# A nanobody on the helical face of a DUF2383 protein

The surface covered here is a largely helical face of a DUF2383 domain-containing protein from Microbulbifer, where nonpolar side chains lie among charged and polar ones. The binder is a 121-residue nanobody. All structures and binding outcomes come from computational prediction, with no assay behind them.

Target sequence: MKTFKQAHEVLKAAQKFHLDMAGVYQQLLENAQDNRTQLLLKHLHEHELRMANNLKNYGAVAEQKVMQTWLQYTHEESAGELVQKLYLSDKPSIDEINKLGQEVDRYFSELYHAVYGSIESAEVKEVFENLKHIQDKERITLSMATNSLWDM

Starting nanobody: QVQLVETGGGLVQPGGSLRLSCAASGFTISSHQMGWARQVPGKGLEWVSYIDIFGLKLYQDSVKGRFTISRDNAKSTVYLQMNSLKPEDTAVYYCATLEYDEETLKPIYSWGQGTQVTVSS

Folding the sequences together gives this model.
């Protein structure tokens, strides 16, 4: 089903979801008992805050007519539906937490790709292309950090 | 603005049950992480349970299986059902919510006034 939203609405919703995930990782971190799980959750928490900051920065510098541009794209799944599908136990394993982080990042990469593919305006395209690039770079950075936890 | 009011505390015998309620106003509870913390006088504050906006529920190990957190969005109320209470559960229980400031990205915690739970024969 096609979605019809202004660019600022898409960015604001994405920022909110990243902040909500930061809260989830923070609460899991406070309950975690082993060092490797704690370090993974700290990396994930910081990652979500960086992504929220990137969205804030693009929102602050983008022209109002770019941010008020109407976008039309296909999106099959809400962020909430994704998280519920990945349901975690009260004591999630390090693998379950890592999978959650990867699936959240994949969700946003797919979202920005779908939005990008529906845009004709070069200025609006550039915003979502940059967001996708930043998201993909951060996924690589996170993967490298979590691999080094296993090499400790 | 943001207000959290706890009720349902009291004196109960070991093995008994209590249901704490947290009435929230000034915000939509379905868009916020909600939780319970407790403090024994002279000791630090510890998290007991939380429920996030997605419905994920977490419990401290010492209460798991005995306590249940739930949320009624229509009544703007969060509950903590406490069963099989032990003297070690004696504490002031606080309802809390967490959100992040969109500008500073710092966490913002809001707390209620607390309600006393005493488990004693």
């Amino acid at each position: 089903m096609k979605t019809f939203k202004q660019a600022h609405e898409v960015l604001k919703a994405a920022q909110k979801f990243h902040l909500d995930m930061a809260g989830v990782y923070q609460q899991l971190l406070e309950n975690a008992q082993d060092n490797r799980t704690q370090l993974l959750l700290k990396h994930l928490h910081e990652h979500e805050l960086r992504m929220a900051n990137n969205l804030k920065n693009y929102g602050a510098v983008a022209e109002q007519k770019v941010m008020q541009t109407w976008l039309q794209y296909t999106h099959e799944e809400s962020a909430g539906e994704l998280v519920q599908k990945l349901y975690l136990s009260d004591k999630p394993s390090i693998d379950e937490i890592n999978k959650l982080g990867q699936e959240v990042d994949r969700y946003f990469s797919e979202l920005y790709h779908a939005v990008y593919g529906s845009i004709e305006s070069a200025e609006v395209k550039e915003v979502f292309e940059n967001l996708k690039h930043i998201q993909d770079k951060e996924r690589i950075t996170l993967s490298m950090a979590t691999n080094s936890l296993w090499d400790m | 603005q943001v207000q959290l009011v706890e009720t349902g505390g009291g004196l109960v015998q070991p093995g008994g049950s209590l249901r704490l309620s947290c009435a929230a106003s000034g915000f939509t509870i379905s868009s916020h992480q909600m939780g319970w913390a407790r403090q024994v006088p002279g000791k630090g504050l510890e998290w007991v349970s939380y429920i996030d906006i997605f419905g994920l529920k977490l419990y401290q190990d010492s209460v798991k299986g005995r306590f249940t957190i739930s949320r009624d969005n229509a009544k703007s109320t969060v509950y903590l059902q406490m069963n099989s209470l032990k003297p070690e559960d004696t504490a002031v229980y606080y309802c809390a919510t967490l959100e992040y400031d969109e500008e500073t990205l710092k966490p913002i915690y809001s707390w209620g006034q607390g309600t006393q739970v005493t488990v004693s024969s």

Residues are numbered sequentially along each chain, not by an antibody scheme. Each round alters the incumbent, the best design so far.

## CDR2 and the helical face

Round 1 makes I53V in CDR2. The starting design has no reliable pose, so Ile53 has no assignable contacts. Computationally, the variant binds better than the start and becomes the incumbent. Val53 packs against the target's Asp20, and the shorter branched side chain may let the loop settle closer to the helix.

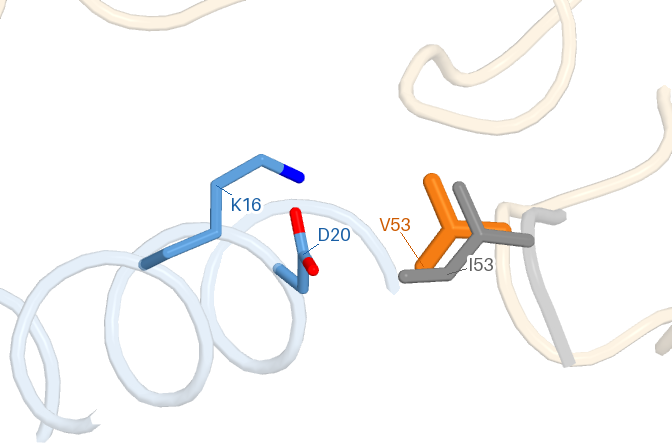
I53V beside target Lys16 and Asp20, with the old side chain gray, the new one orange and target residues blue. In every panel, a dashed line is a polar contact in that particular model; some don't hold up in repeat predictions, and the text doesn't count them.

Round 2 tries F54L. The binder's Phe54 lies against target Phe17, Asp20, Met21, Val24, Gly80 and Val83, and its backbone hydrogen-bonds to Gln84. The predicted result is a large impairment. No dependable pose remains, suggesting that leucine, though hydrophobic, cannot fill this mostly nonpolar pocket as a flat ring does.

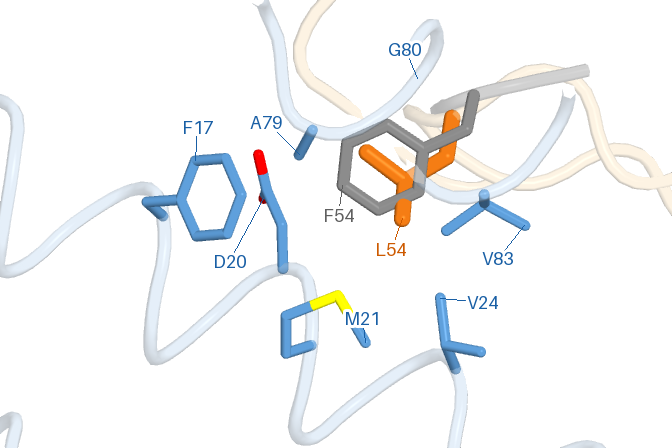
F54L among target Phe17, Met21, Val24, Gly80 and Val83.

Round 3 makes Y59W, where the tyrosine only grazes the target's Asp90. The variant is predicted to perform on par with the incumbent and is not kept. Tryptophan rests more fully on Asp90, but extra ring surface against a probably exposed carboxylate seems to earn little.

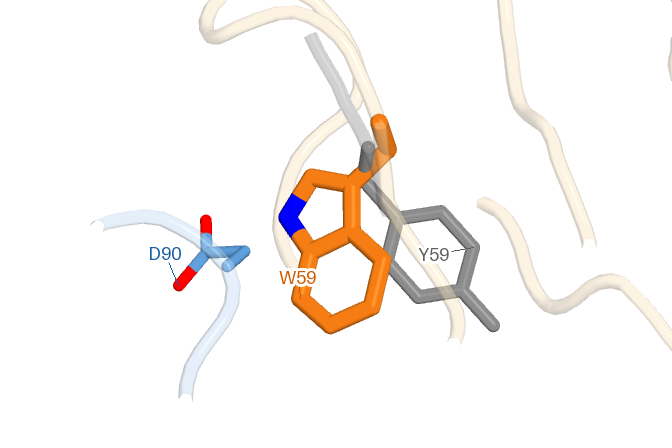
Y59W beside target Asp90.

## CDR3 at the edges of the site

Round 4 brings E102R. The binder's Glu102 forms a salt bridge with target Lys12 and a backbone hydrogen bond to Gln15. In the model, the variant binds far less favorably than the incumbent. The pose becomes uncertain, plausibly because a long, positive side chain is unwelcome beside Lys12.

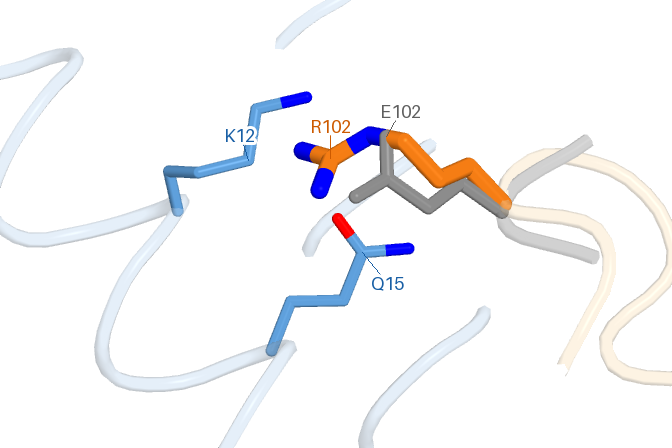
E102R laid onto the earlier design's pose, near target Lys12 and Gln15.

Round 5 tests Y109V, replacing a ring that brushes the target's Gln26 and Glu30. Predicted binding is impaired, and the model no longer places the binder reliably. Such faint contacts do not explain the loss; the tyrosine may help shape CDR3.

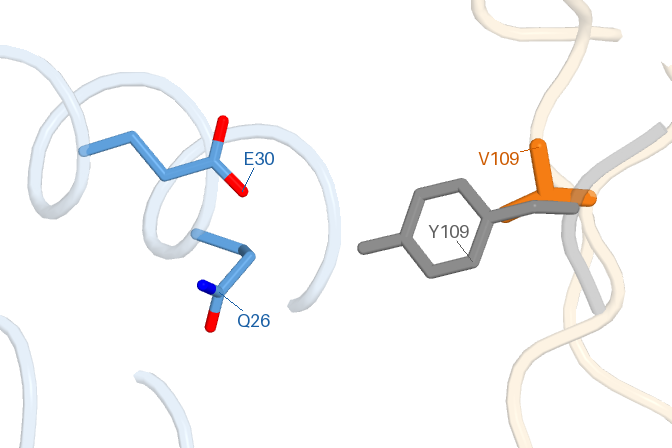
Y109V near target Gln26 and Glu30.

## CDR2 and the polar rim

Round 6 pairs Y50K with D52N. The binder's Tyr50 rests on target Gln27, and its Asp52 on Val24. The variant is predicted to outperform the incumbent and replaces it. Lys50 forms a salt bridge with Glu30, while Asn52 packs against Gln27 and hydrogen-bonds to it. The binder's Leu58 gains contact with Asn31, and Phe54 loses its backbone bond to Gln84. Better charge matching near Glu30 is a plausible reason, though this round cannot separate the substitutions.

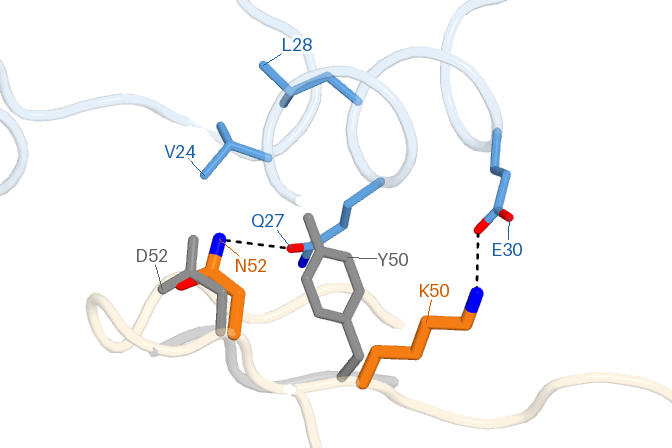
Y50K and D52N with target Val24, Gln27 and Glu30.

Round 7 combines Q33I, N52D, L58V and L105G. Beforehand, the binder's Gln33 in CDR1 grazes target Gly23, Asn52 bonds to Gln27, Leu58 lies on Gln27 and Asn31, and Leu105 in CDR3 covers Leu19, Ala52 and Asn53. Computed binding compares unfavorably with the incumbent's. Ile33 packs on Gly23 and Val58 adds Asp90 to its contacts, but Asp52 only skims Val24 and Gly105 only skims Leu49. Lost CDR3 packing may contribute, though no single substitution can be blamed.

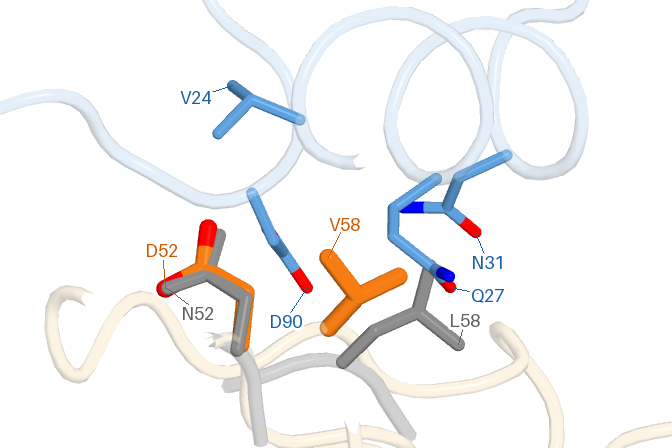
L58V and N52D with target Val24, Gln27, Asn31 and Asp90.

## CDR3 and CDR1

Round 8 makes E102S, replacing the glutamate that pairs with the target's Lys12. The prediction is an improvement, and the serine is carried forward. Ser102 hydrogen-bonds to Gln15 through the backbone; elsewhere, Phe54 gains contact with target Ala79 and Leu105 leaves Leu19. The salt bridge appears dispensable, and a small polar residue may seat the loop more easily.

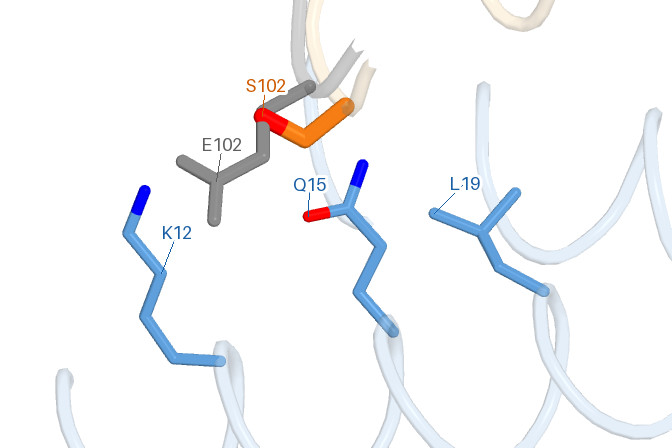
E102S near target Lys12, Gln15 and Leu19.

Round 9 joins L105R and Y109L. The binder's Leu105 sits against target Asn53, while Tyr109 has no persistent partner. The variant is expected to perform far worse than the incumbent, and has no trustworthy pose. Arginine may suit the surface around target Leu49 and Arg50 poorly, but removing Tyr109 was already costly in round 5, so either substitution could be responsible.

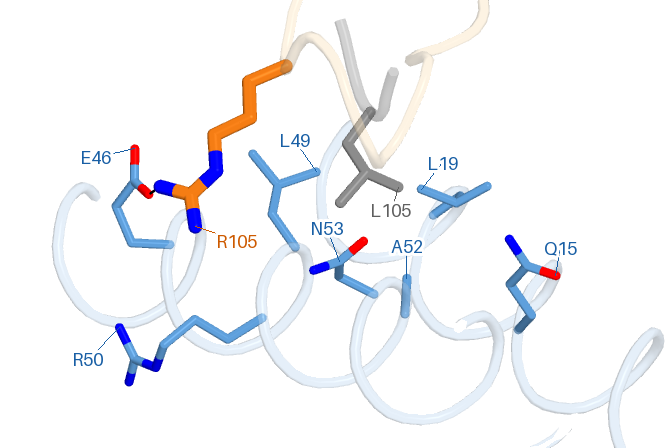
L105R near target Leu19, Leu49, Arg50 and Asn53.

Round 10 makes H32R in CDR1, where the histidine has no steady contact with the target. Computationally, the variant binds more favorably and becomes the incumbent. Arg32 has no steady contact either, so the contacts leave the gain unexplained.

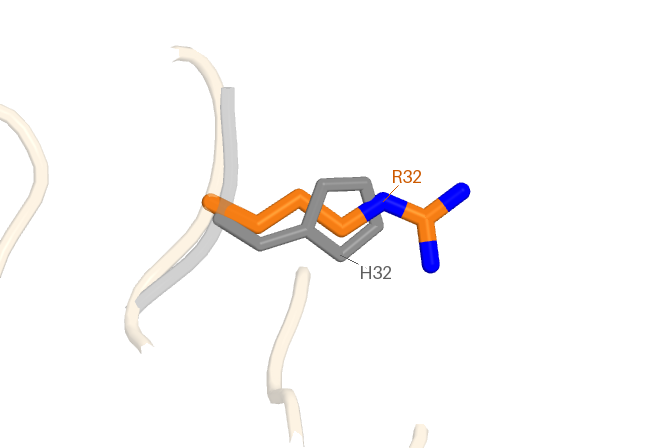
H32R, with no target residue close enough to be drawn.

## Across the CDR2 and CDR3 contacts

Round 11 combines K50Y, F54L, K57T and L58W. The binder's Lys50 pairs with target Glu30, Phe54 fills its pocket, Lys57 brushes Gln27 and Asp90, and Leu58 packs on Gln27, Asn31 and Asp90. A large impairment is predicted. Tyr50 offers Glu30 only a hydrogen bond, Thr57 remains peripheral, and Trp58 packs on and bonds to Asn31. The framework's Lys64 loses its salt bridge to Asp90. Leu54 touches Val24, Ala79 and Val83 but misses Phe17 and Met21, making it a likely contributor given round 2.

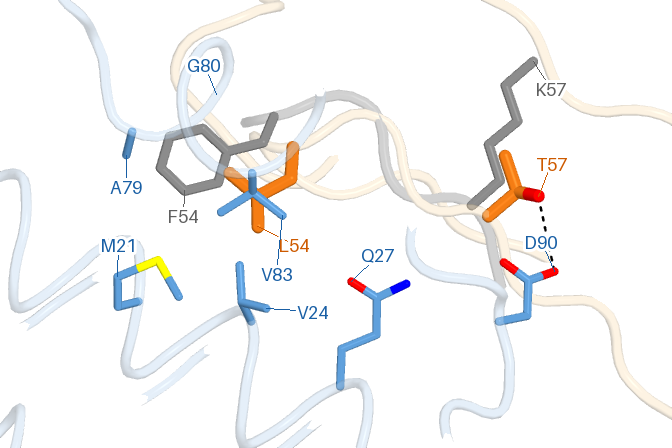
F54L and K57T with target Met21, Val24, Gln27, Val83 and Asp90.

Round 12 tries S102L, at the serine whose backbone bonds to the target's Gln15. The variant is predicted to perform worse than the incumbent. Leu102 keeps that bond and adds packing on Gln15, and the binder's Leu105 regains Leu19. More contact evidently need not help: this polar edge seems to prefer a small side chain.

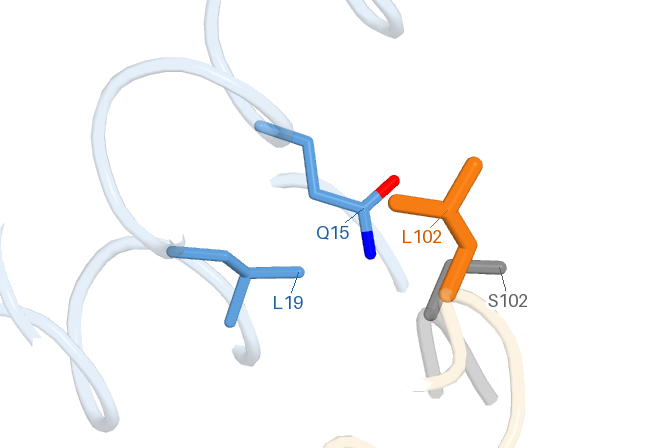
S102L beside target Gln15 and Leu19.

Round 13 makes L56G, K57R, Y59W and L98M. The binder's Leu56 packs on target Leu28, Leu88 and Ser89, with a backbone bond to Gln27. Lys57 grazes Gln27 and Asp90, Tyr59 grazes Asn31 and Asp90, and Leu98 has no steady contact. Modelled binding improves on the incumbent's, and all four substitutions are kept. Gly56 only brushes Gln27, Arg57 brushes Asp90, Trp59 packs on Asp90, and Met98 still lacks a partner. Asn52 gains contact with Val24. Glycine may relax the CDR2 turn enough to repay the lost packing, but the credit cannot be divided.

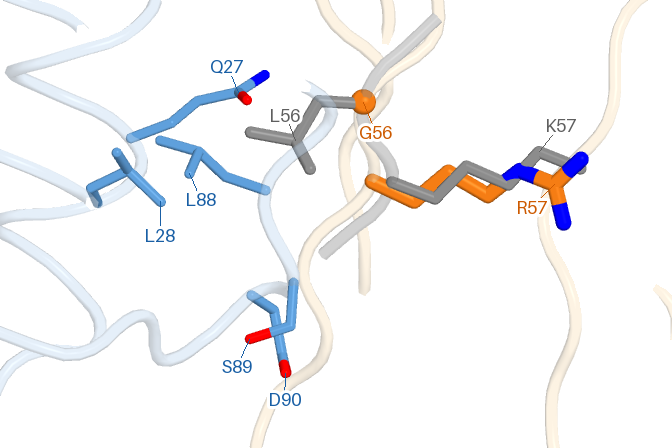
L56G and K57R near target Gln27, Leu28, Leu88, Ser89 and Asp90.

Round 14 tests N52D alone. The asparagine lies on target Val24 and Gln27 and hydrogen-bonds to the latter. The prediction is a wash, so Asn52 stays. Asp52 keeps Val24 and packs on and bonds to Tyr87, while the binder's Gln33 takes up a bond to Gln27. One polar network apparently replaces another, hinting that Lys50 mattered more in round 6.

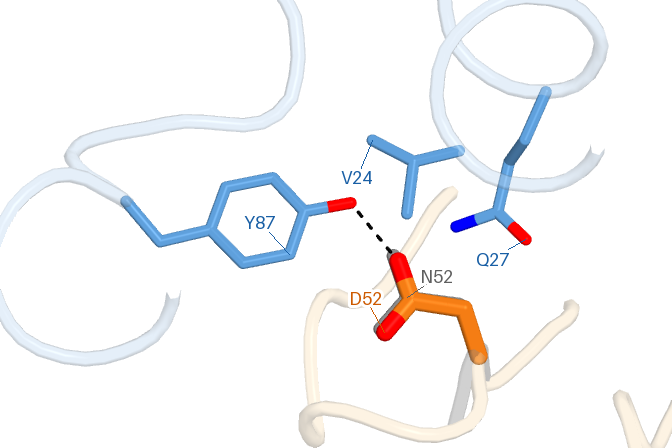
N52D with target Val24, Gln27 and Tyr87.

Round 15 combines K50H, F54K, W59N and Y100V. The binder's Lys50 pairs with target Glu30, Phe54 occupies the pocket, and Trp59 rests on Asp90. Tyr100 in CDR3 packs on Leu19, Ala22 and Leu49 and hydrogen-bonds to His45. The variant is predicted to perform far worse than the incumbent, with no settled pose. Burying lysine in a nonpolar pocket is probably costly, but several contacts are altered at once.

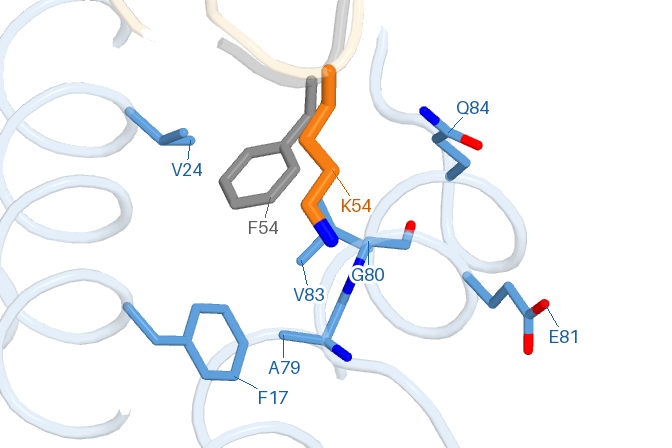
F54K laid onto the earlier design's pose, among target Phe17, Val24, Gly80 and Val83.

Round 16 makes L105S, replacing the leucine that lies against the target's Asn53. Computationally, the variant binds less favorably than the incumbent. Ser105 makes only glancing contact with Leu19 and Leu49, suggesting that this position needs nonpolar bulk, in keeping with rounds 7 and 9.

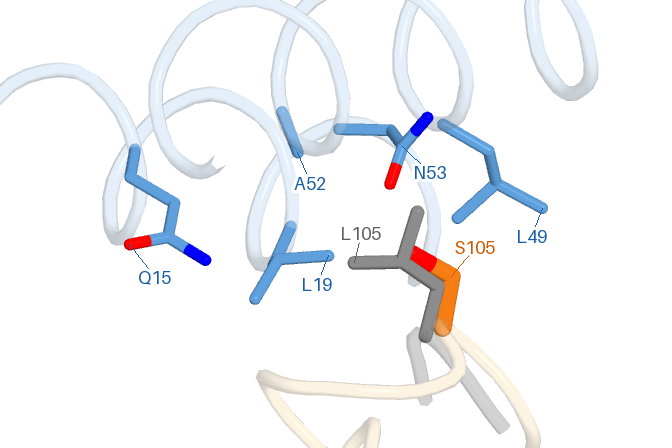
L105S near target Leu19, Leu49, Ala52 and Asn53.

## What the surface asks of a binder

The best design comes from round 13 and carries H32R, Y50K, D52N, I53V, L56G, K57R, Y59W, L98M and E102S. It is predicted to bind far better than the start, with a confidently modelled interface.

Final nanobody: QVQLVETGGGLVQPGGSLRLSCAASGFTISSRQMGWARQVPGKGLEWVSKINVFGGRLWQDSVKGRFTISRDNAKSTVYLQMNSLKPEDTAVYYCATMEYDSETLKPIYSWGQGTQVTVSS

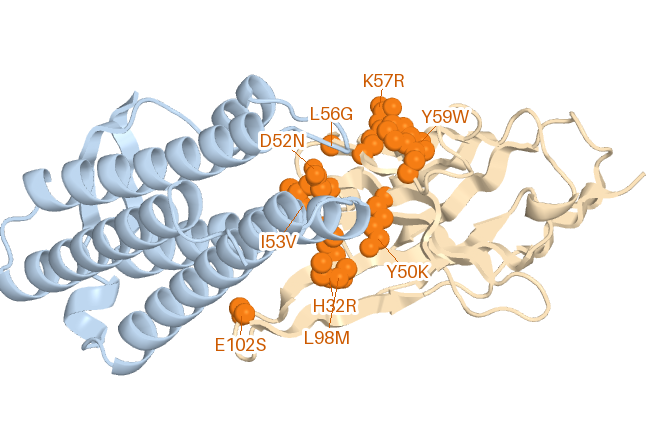
The final complex, with the target pale blue, the binder pale orange and side chains that differ from the start as orange spheres.

The predictions favor an aromatic anchor, Phe54, in the pocket lined by target Phe17, Met21, Val24 and Val83, with a compact Val53 beside it. In CDR3 they favor a nonpolar Leu105 and a small polar Ser102. The binder's Tyr100 covers target Leu19, Ala22 and Leu49, though it is never tested alone.

At the rim, the modelled interface matches charges: the binder's Lys50 meets Glu30, and its framework Lys64 and Asp61 meet Asp90 and Lys91. Position 52 accepts asparagine or aspartate, and position 59 tyrosine or tryptophan. Arg32 and Tyr109 are favored despite little or no direct contact.

The predictions argue against giving up the ring at binder position 54 or 109, shrinking Leu105, and placing arginine or leucine at 102.